A minibinder against a Sistotremastrum DRBM domain-containing protein

The binder covered a stretch of strands and adjoining loops on a DRBM domain-containing protein from Sistotremastrum, reaching the edge of a helix. This surface mixed polar and charged side chains with small nonpolar patches.

Target sequence: MDRLKTAIKEYTFSTSRNYLDQVNELAQQKQIDLTWGESRNGPNHDVVWQAWPIVAGKAYPDYNRAGKNIQEAKRNSAQEMISIQGTETK

Starting binder, 64 residues: SLEEAAKYFKSEELANAFINFVGALENYQRSKKRGFKSPREEKAYIQTVQRAFRRFLEEMAAQQ

A model of the two together, with the target as the first chain:
């Protein structure tokens, strides 16, 4: 996780591209094992998806985010990773 | 600190479960400050905390 945090802090993310794709590409470039945990909550008509990063086989629920579908949840989780690294002040 | 707390755990699995529980709790606290879109969304975050806590208790029991 520390290597991935450093990479995110140093990287210039494009606002014209999906942040999930950029985080996945960055991890691949740095040879960091990044996958995504997935869960679902609620009945089909009132469902909340959740996603979180798994780095080198370890889950990091610190960045767990919800979404209307699994892709949105993953995008929100990747955004949380970027936001925390970029705006952490205290 | 988490490092100091980790010294009291007999296994890496137990220390990791504790760290994950704290991480899930911090994630919930951040999300609560931002606000939830629905009661279902808040429940999903709470369930993540509960799951992490259950795993921590299970690892503690395994240390007995």
């Amino acid at each position: 996780m520390d290597r991935l945090k450093t990479a995110i802090k140093e990287y210039t993310f494009s606002t014209s591209r999906n942040y999930l794709d950029q985080v996945n590409e960055l991890a691949q470039q740095k040879q960091i094992d990044l996958t995504w945990g997935e869960s679902r909550n609620g009945p089909n008509h009132d469902v909340v998806w959740q996603a979180w990063p798994i780095v080198a086989g370890k889950a990091y629920p610190d960045y767990n985010r919800a979404g209307k579908n699994i892709q949105e949840a993953k995008r929100n989780s990747a955004q949380e990773m970027i936001s925390i690294q970029g705006t952490e002040t205290k | 600190s988490l490092e100091e707390a980790a010294k009291y755990f007999k296994s890496e699995e137990l220390a990791n479960a504790f760290i994950n529980f704290v991480g899930a709790l911090e994630n919930y606290q951040r999300s609560k400050k931002r606000g939830f879109k629905s009661p279902r969304e808040e429940k999903a975050y709470i369930q993540t905390v509960q799951r992490a806590f259950r795993r921590f208790l299970e690892e503690m029991a395994a240390q007995q």

The binder's second helix lay along target P61, D62 and N64, and its third crossed target V48, Q50 and A66. All structures and binding effects described here were computed, and none was measured. Each candidate was made from the working design, the best so far, and compared with it.

The first candidate combined R40S and E41N in the third helix. Binder R40 had formed a salt bridge with target D46 and rested against G42 and V48, while E41 touched target A66. Predicted binding was far weaker, with no reliable placement of the binder. Losing the salt bridge may have contributed, but the mutations were not separated.

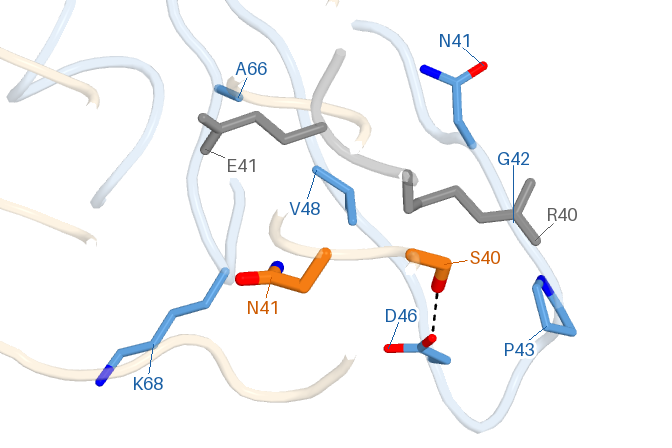
R40S and E41N near target D46, V48 and A66, with old side chains gray, new ones orange and target residues blue. Each close-up shows one of several predicted models, with close polar atoms joined by dashes; some don't hold up in repeat predictions, and the text doesn't count them.

Y45R replaced a third-helix tyrosine that lay against target R65 and A66, hydrogen bonding to the former and to the backbone of the latter. Computed binding went down sharply, and no clear pose emerged. Arginine probably suffered both from lacking the ring and from bringing positive charge beside target R65.

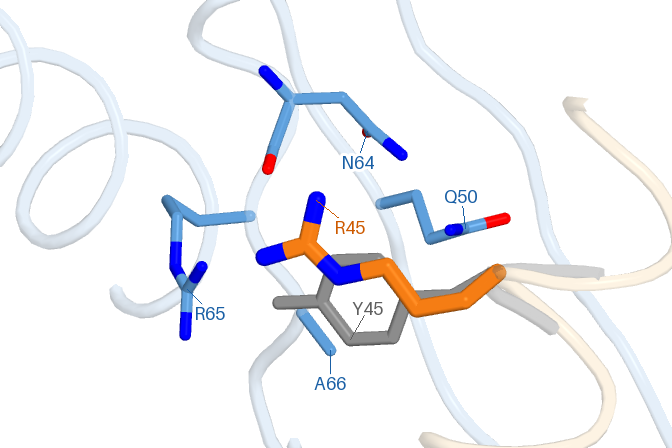
Y45R overlaid on the earlier pose, near target R65 and A66.

R40Y and Y45L together changed the binder residues that met target D46 and R65, respectively. The pair came out far behind in the prediction. The binding geometry was uncertain, plausibly because a salt bridge and the original tyrosine's hydrogen bonds were removed at once.

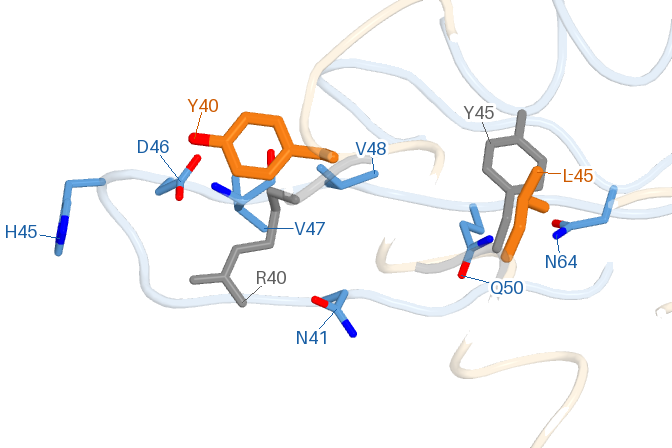
R40Y and Y45L overlaid on the earlier pose, near target D46, V48 and N64.

T48N altered a third-helix threonine hydrogen bonded to target Q50 and N64. It was predicted to improve binding and was carried forward. The asparagine bonded to the backbone of target P61 and leaned on N64, while binder R51 gained contact with target W52. The amide's longer reach may have suited this polar patch.

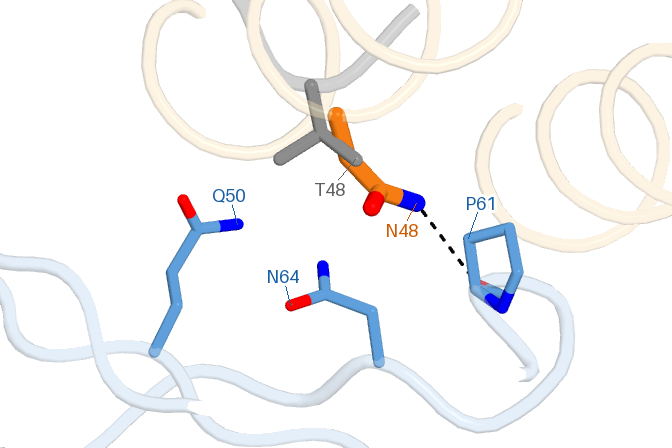
T48N with target Q50, P61 and N64.

The next candidate paired N20L, in the second helix, with E41V. Binder N20 had touched target P61 and bonded to the A59 backbone, while E41 met target A66. The change was predicted to be neutral and was not kept. The binder adopted a different pose, with L20 against target D62, Y63, E80 and I84, and V41 against target V48 and K68, so the result said little about the original contacts.

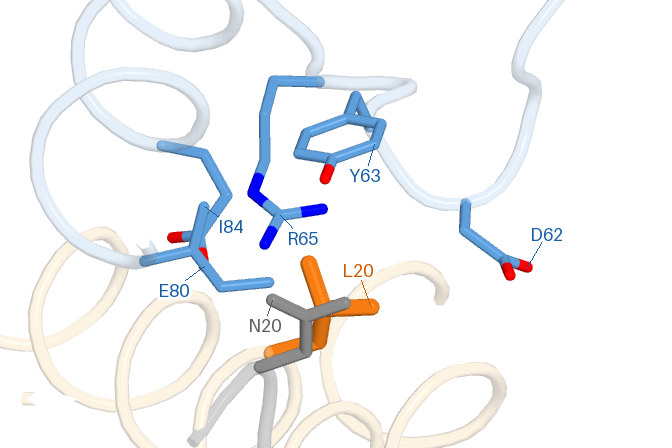
N20L near target Y63, E80 and I84, with the old binder overlaid on the new pose.

N20L was also combined with N27R. Binder N20 sat by target P61, and N27, further along the second helix, hydrogen bonded to the backbones of target D62 and N64. Predicted binding was much weaker, without a dependable pose. Arginine may have been too large so near the target backbone, though its effect was not isolated.

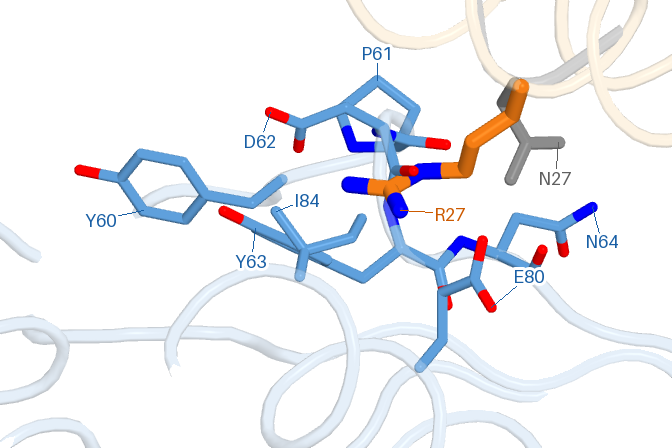
N27R overlaid on the earlier pose, near target D62 and N64.

A24R lengthened a second-helix alanine that touched target P61. Computed binding held about level, and the alanine stayed. Arginine reached target W52 and hydrogen bonded to N64, but binder N20 lost its contacts and S31 its bond to target R65. These gains and losses possibly cancelled.

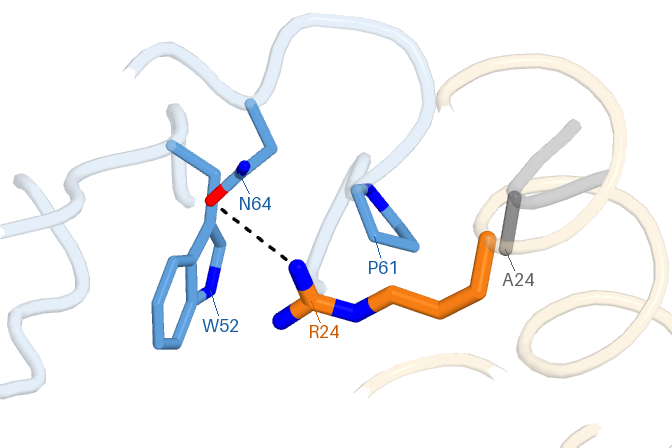
A24R with target W52, P61 and N64.

Q47M replaced a third-helix glutamine hydrogen bonded to target N41. The candidate came out about even in the prediction and was set aside. Methionine still rested on target N41, suggesting that the hydrogen bond was dispensable.

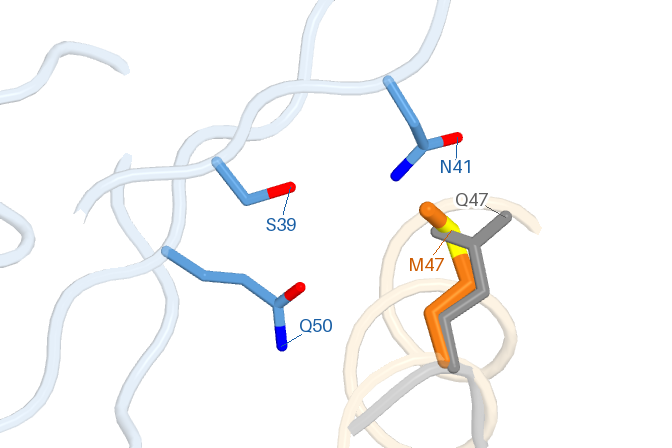
Q47M with target S39, N41 and Q50.

A44I enlarged a third-helix alanine that sat against target Q50 and bonded to it through its own backbone. The mutation was predicted to be strongly deleterious. No convincing pose remained, probably because a branched side chain could not fit where the helix ran close to the strands.

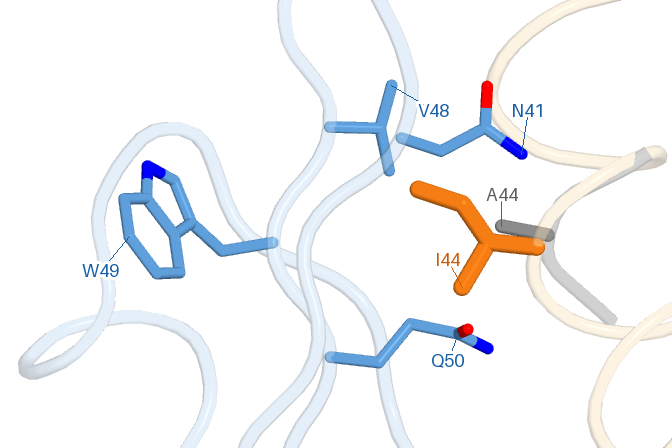
A44I overlaid on the earlier pose, near target N41, V48 and Q50.

N20V came with R40S. Binder N20 had contacted target A59 and P61, while R40 engaged target N41, G42, D46 and V48. Computed binding fell steeply, leaving the binder's position unresolved. Removing polar contacts from both helices at once may have been more than this design could tolerate.

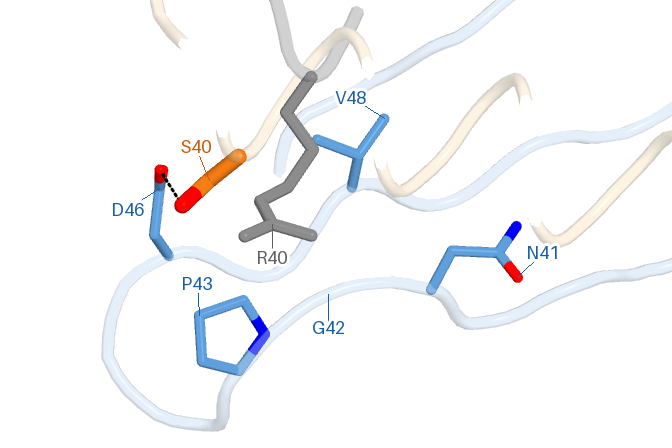
R40S with target N41, G42, D46 and V48.

Y45L, on its own, exchanged the tyrosine lying against target R65 and A66. It was predicted to impair binding severely. Leucine only grazed target N64 and R65 and made none of the tyrosine's hydrogen bonds. As with arginine, the likely problem was the missing ring and hydroxyl.

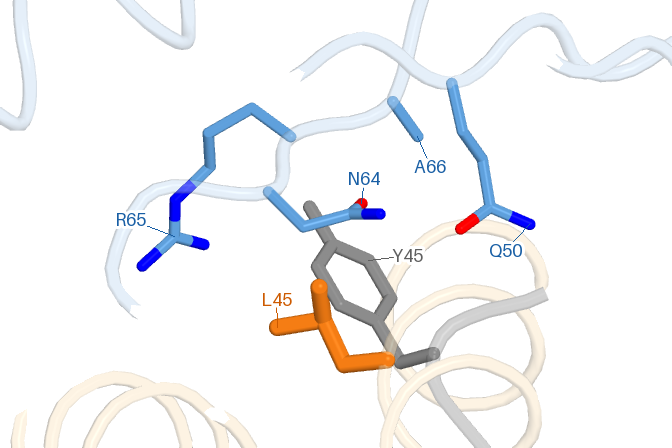
Y45L with target N64, R65 and A66.

N48E changed the binder asparagine that bonded to the backbone of target P61 and touched N64. This candidate finished far behind in the prediction and had no trustworthy pose. Glutamate is longer than threonine or asparagine and, when charged, cannot donate a hydrogen bond as they can, which may explain the loss.

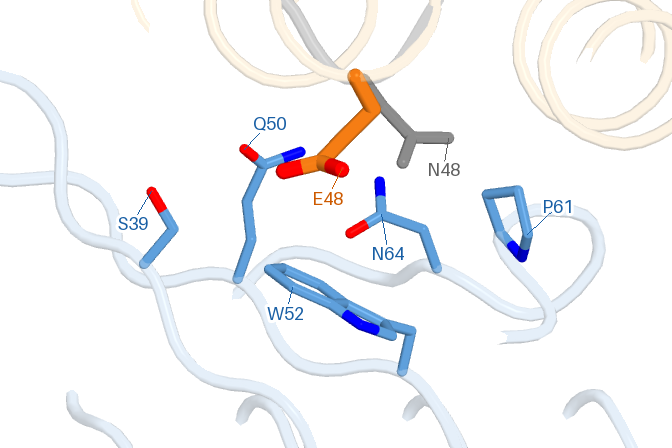
N48E overlaid on the earlier pose, near target Q50, P61 and N64.

N27T and R30T altered neighboring turns of the second helix. Both original residues bonded to the backbone of target D62; N27 also bonded to target N64, and R30 formed a salt bridge with target E80. Predicted binding dropped greatly, and the complex was poorly defined. The lost salt bridge or a branched residue at binder position 27 could have been responsible.

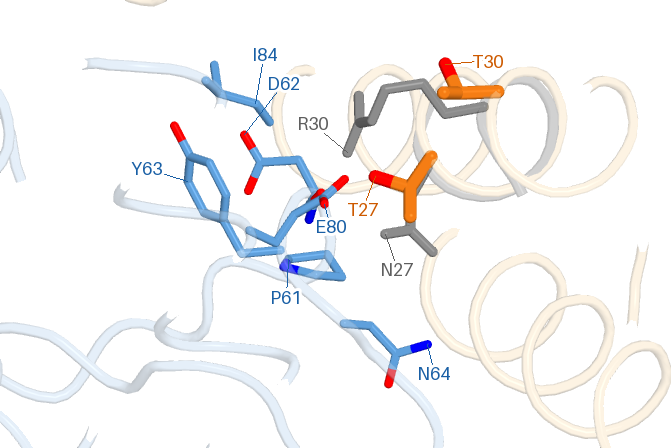
N27T and R30T overlaid on the earlier pose, near target D62, N64 and E80.

A24F and N27A replaced the alanine on target P61 and the asparagine bonded to the backbones of target D62 and N64. Computed binding went up, and both entered the working design. Phenylalanine lay against target W52, P61 and N64, while A27 still touched target D62 and N64. Binder N20 drew away from the target, and A44 gained contact with target N41 and V48. An aromatic ring plausibly suited the tryptophan and proline, with alanine making room, but neither mutation could be credited alone.

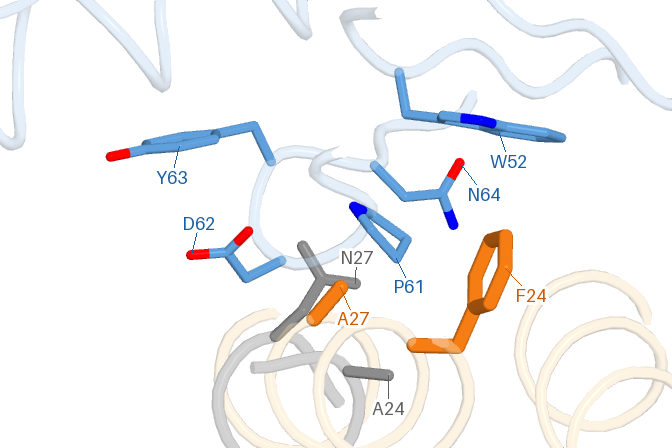
A24F and N27A with target W52, P61, D62 and N64.

N20V was then paired with Q47N. Binder N20 now only brushed target A59 and P61, while Q47 hydrogen bonded to target N41. The pair was predicted to be neutral and was not adopted. Valine settled on target P61, and N47 touched target N41 without the hydrogen bond, again suggesting that this bond mattered little.

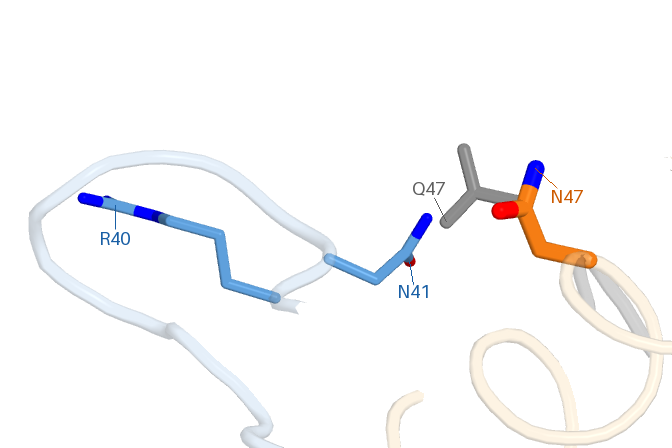
Q47N with target R40 and N41.

N20V alone changed the same loosely engaged asparagine beside target A59 and P61. Predicted binding was essentially unchanged, so the working design stood. Valine's contact with target P61 apparently added little.

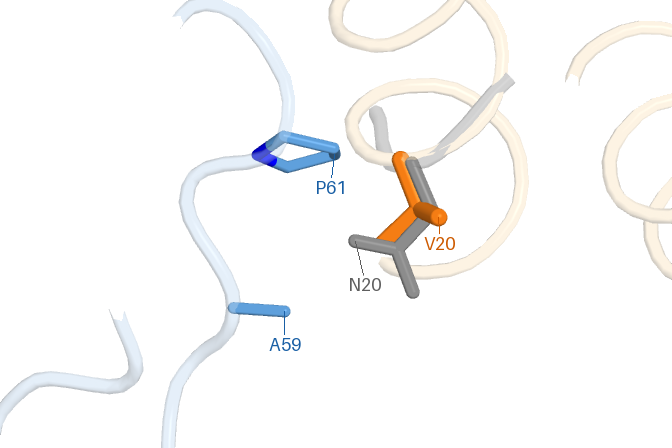
N20V with target A59 and P61.

R40S alone removed the binder arginine that paired with target D46 and lay over G42 and V48. Computed binding stayed about the same, and arginine was retained. Serine hydrogen bonded to target D46, perhaps compensating, and binder N20 regained contact with target P61. The earlier losses involving R40S may therefore have depended on the accompanying mutations or on the absence of binder F24 and A27.

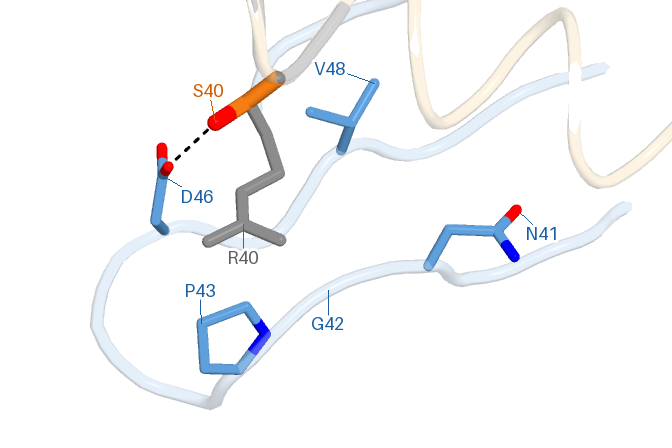
R40S with target G42, D46 and V48.

The best design carried A24F, N27A and T48N. It came out far ahead of the start in the prediction, with a confidently modelled interface.

Final sequence: SLEEAAKYFKSEELANAFINFVGFLEAYQRSKKRGFKSPREEKAYIQNVQRAFRRFLEEMAAQQ

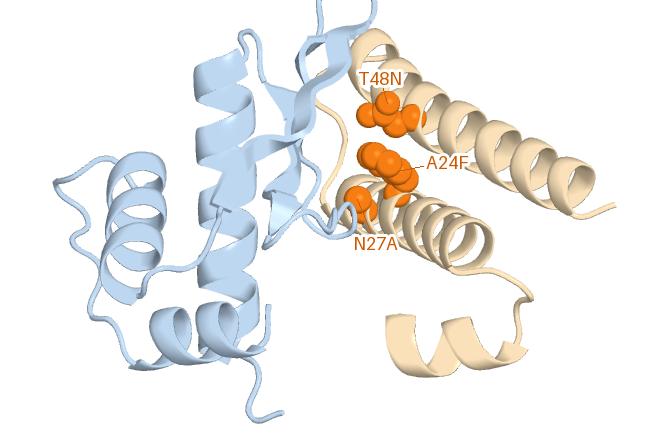
The final complex, with the target pale blue, the binder pale orange and the side chains changed by A24F, N27A and T48N as orange spheres.

On the binder's second helix, the predictions favored an aromatic residue at 24 against target W52 and P61, together with a small residue at 27. Binder R30 and R34 formed salt bridges with target E80, although neither was tested alone. On the third helix, they favored alanine at 44, tyrosine at 45 against target R65 and A66, and a neutral amide at 48, which in the final model bonded to target S39 and Q50.

Binder positions 20, 40 and 47 tolerated the single substitutions tried without predicted gain, though every paired change involving 40 fared badly. The predictions argued against branched bulk at 44, leucine or arginine at 45 and glutamate at 48, and, less certainly, against arginine or threonine at 27.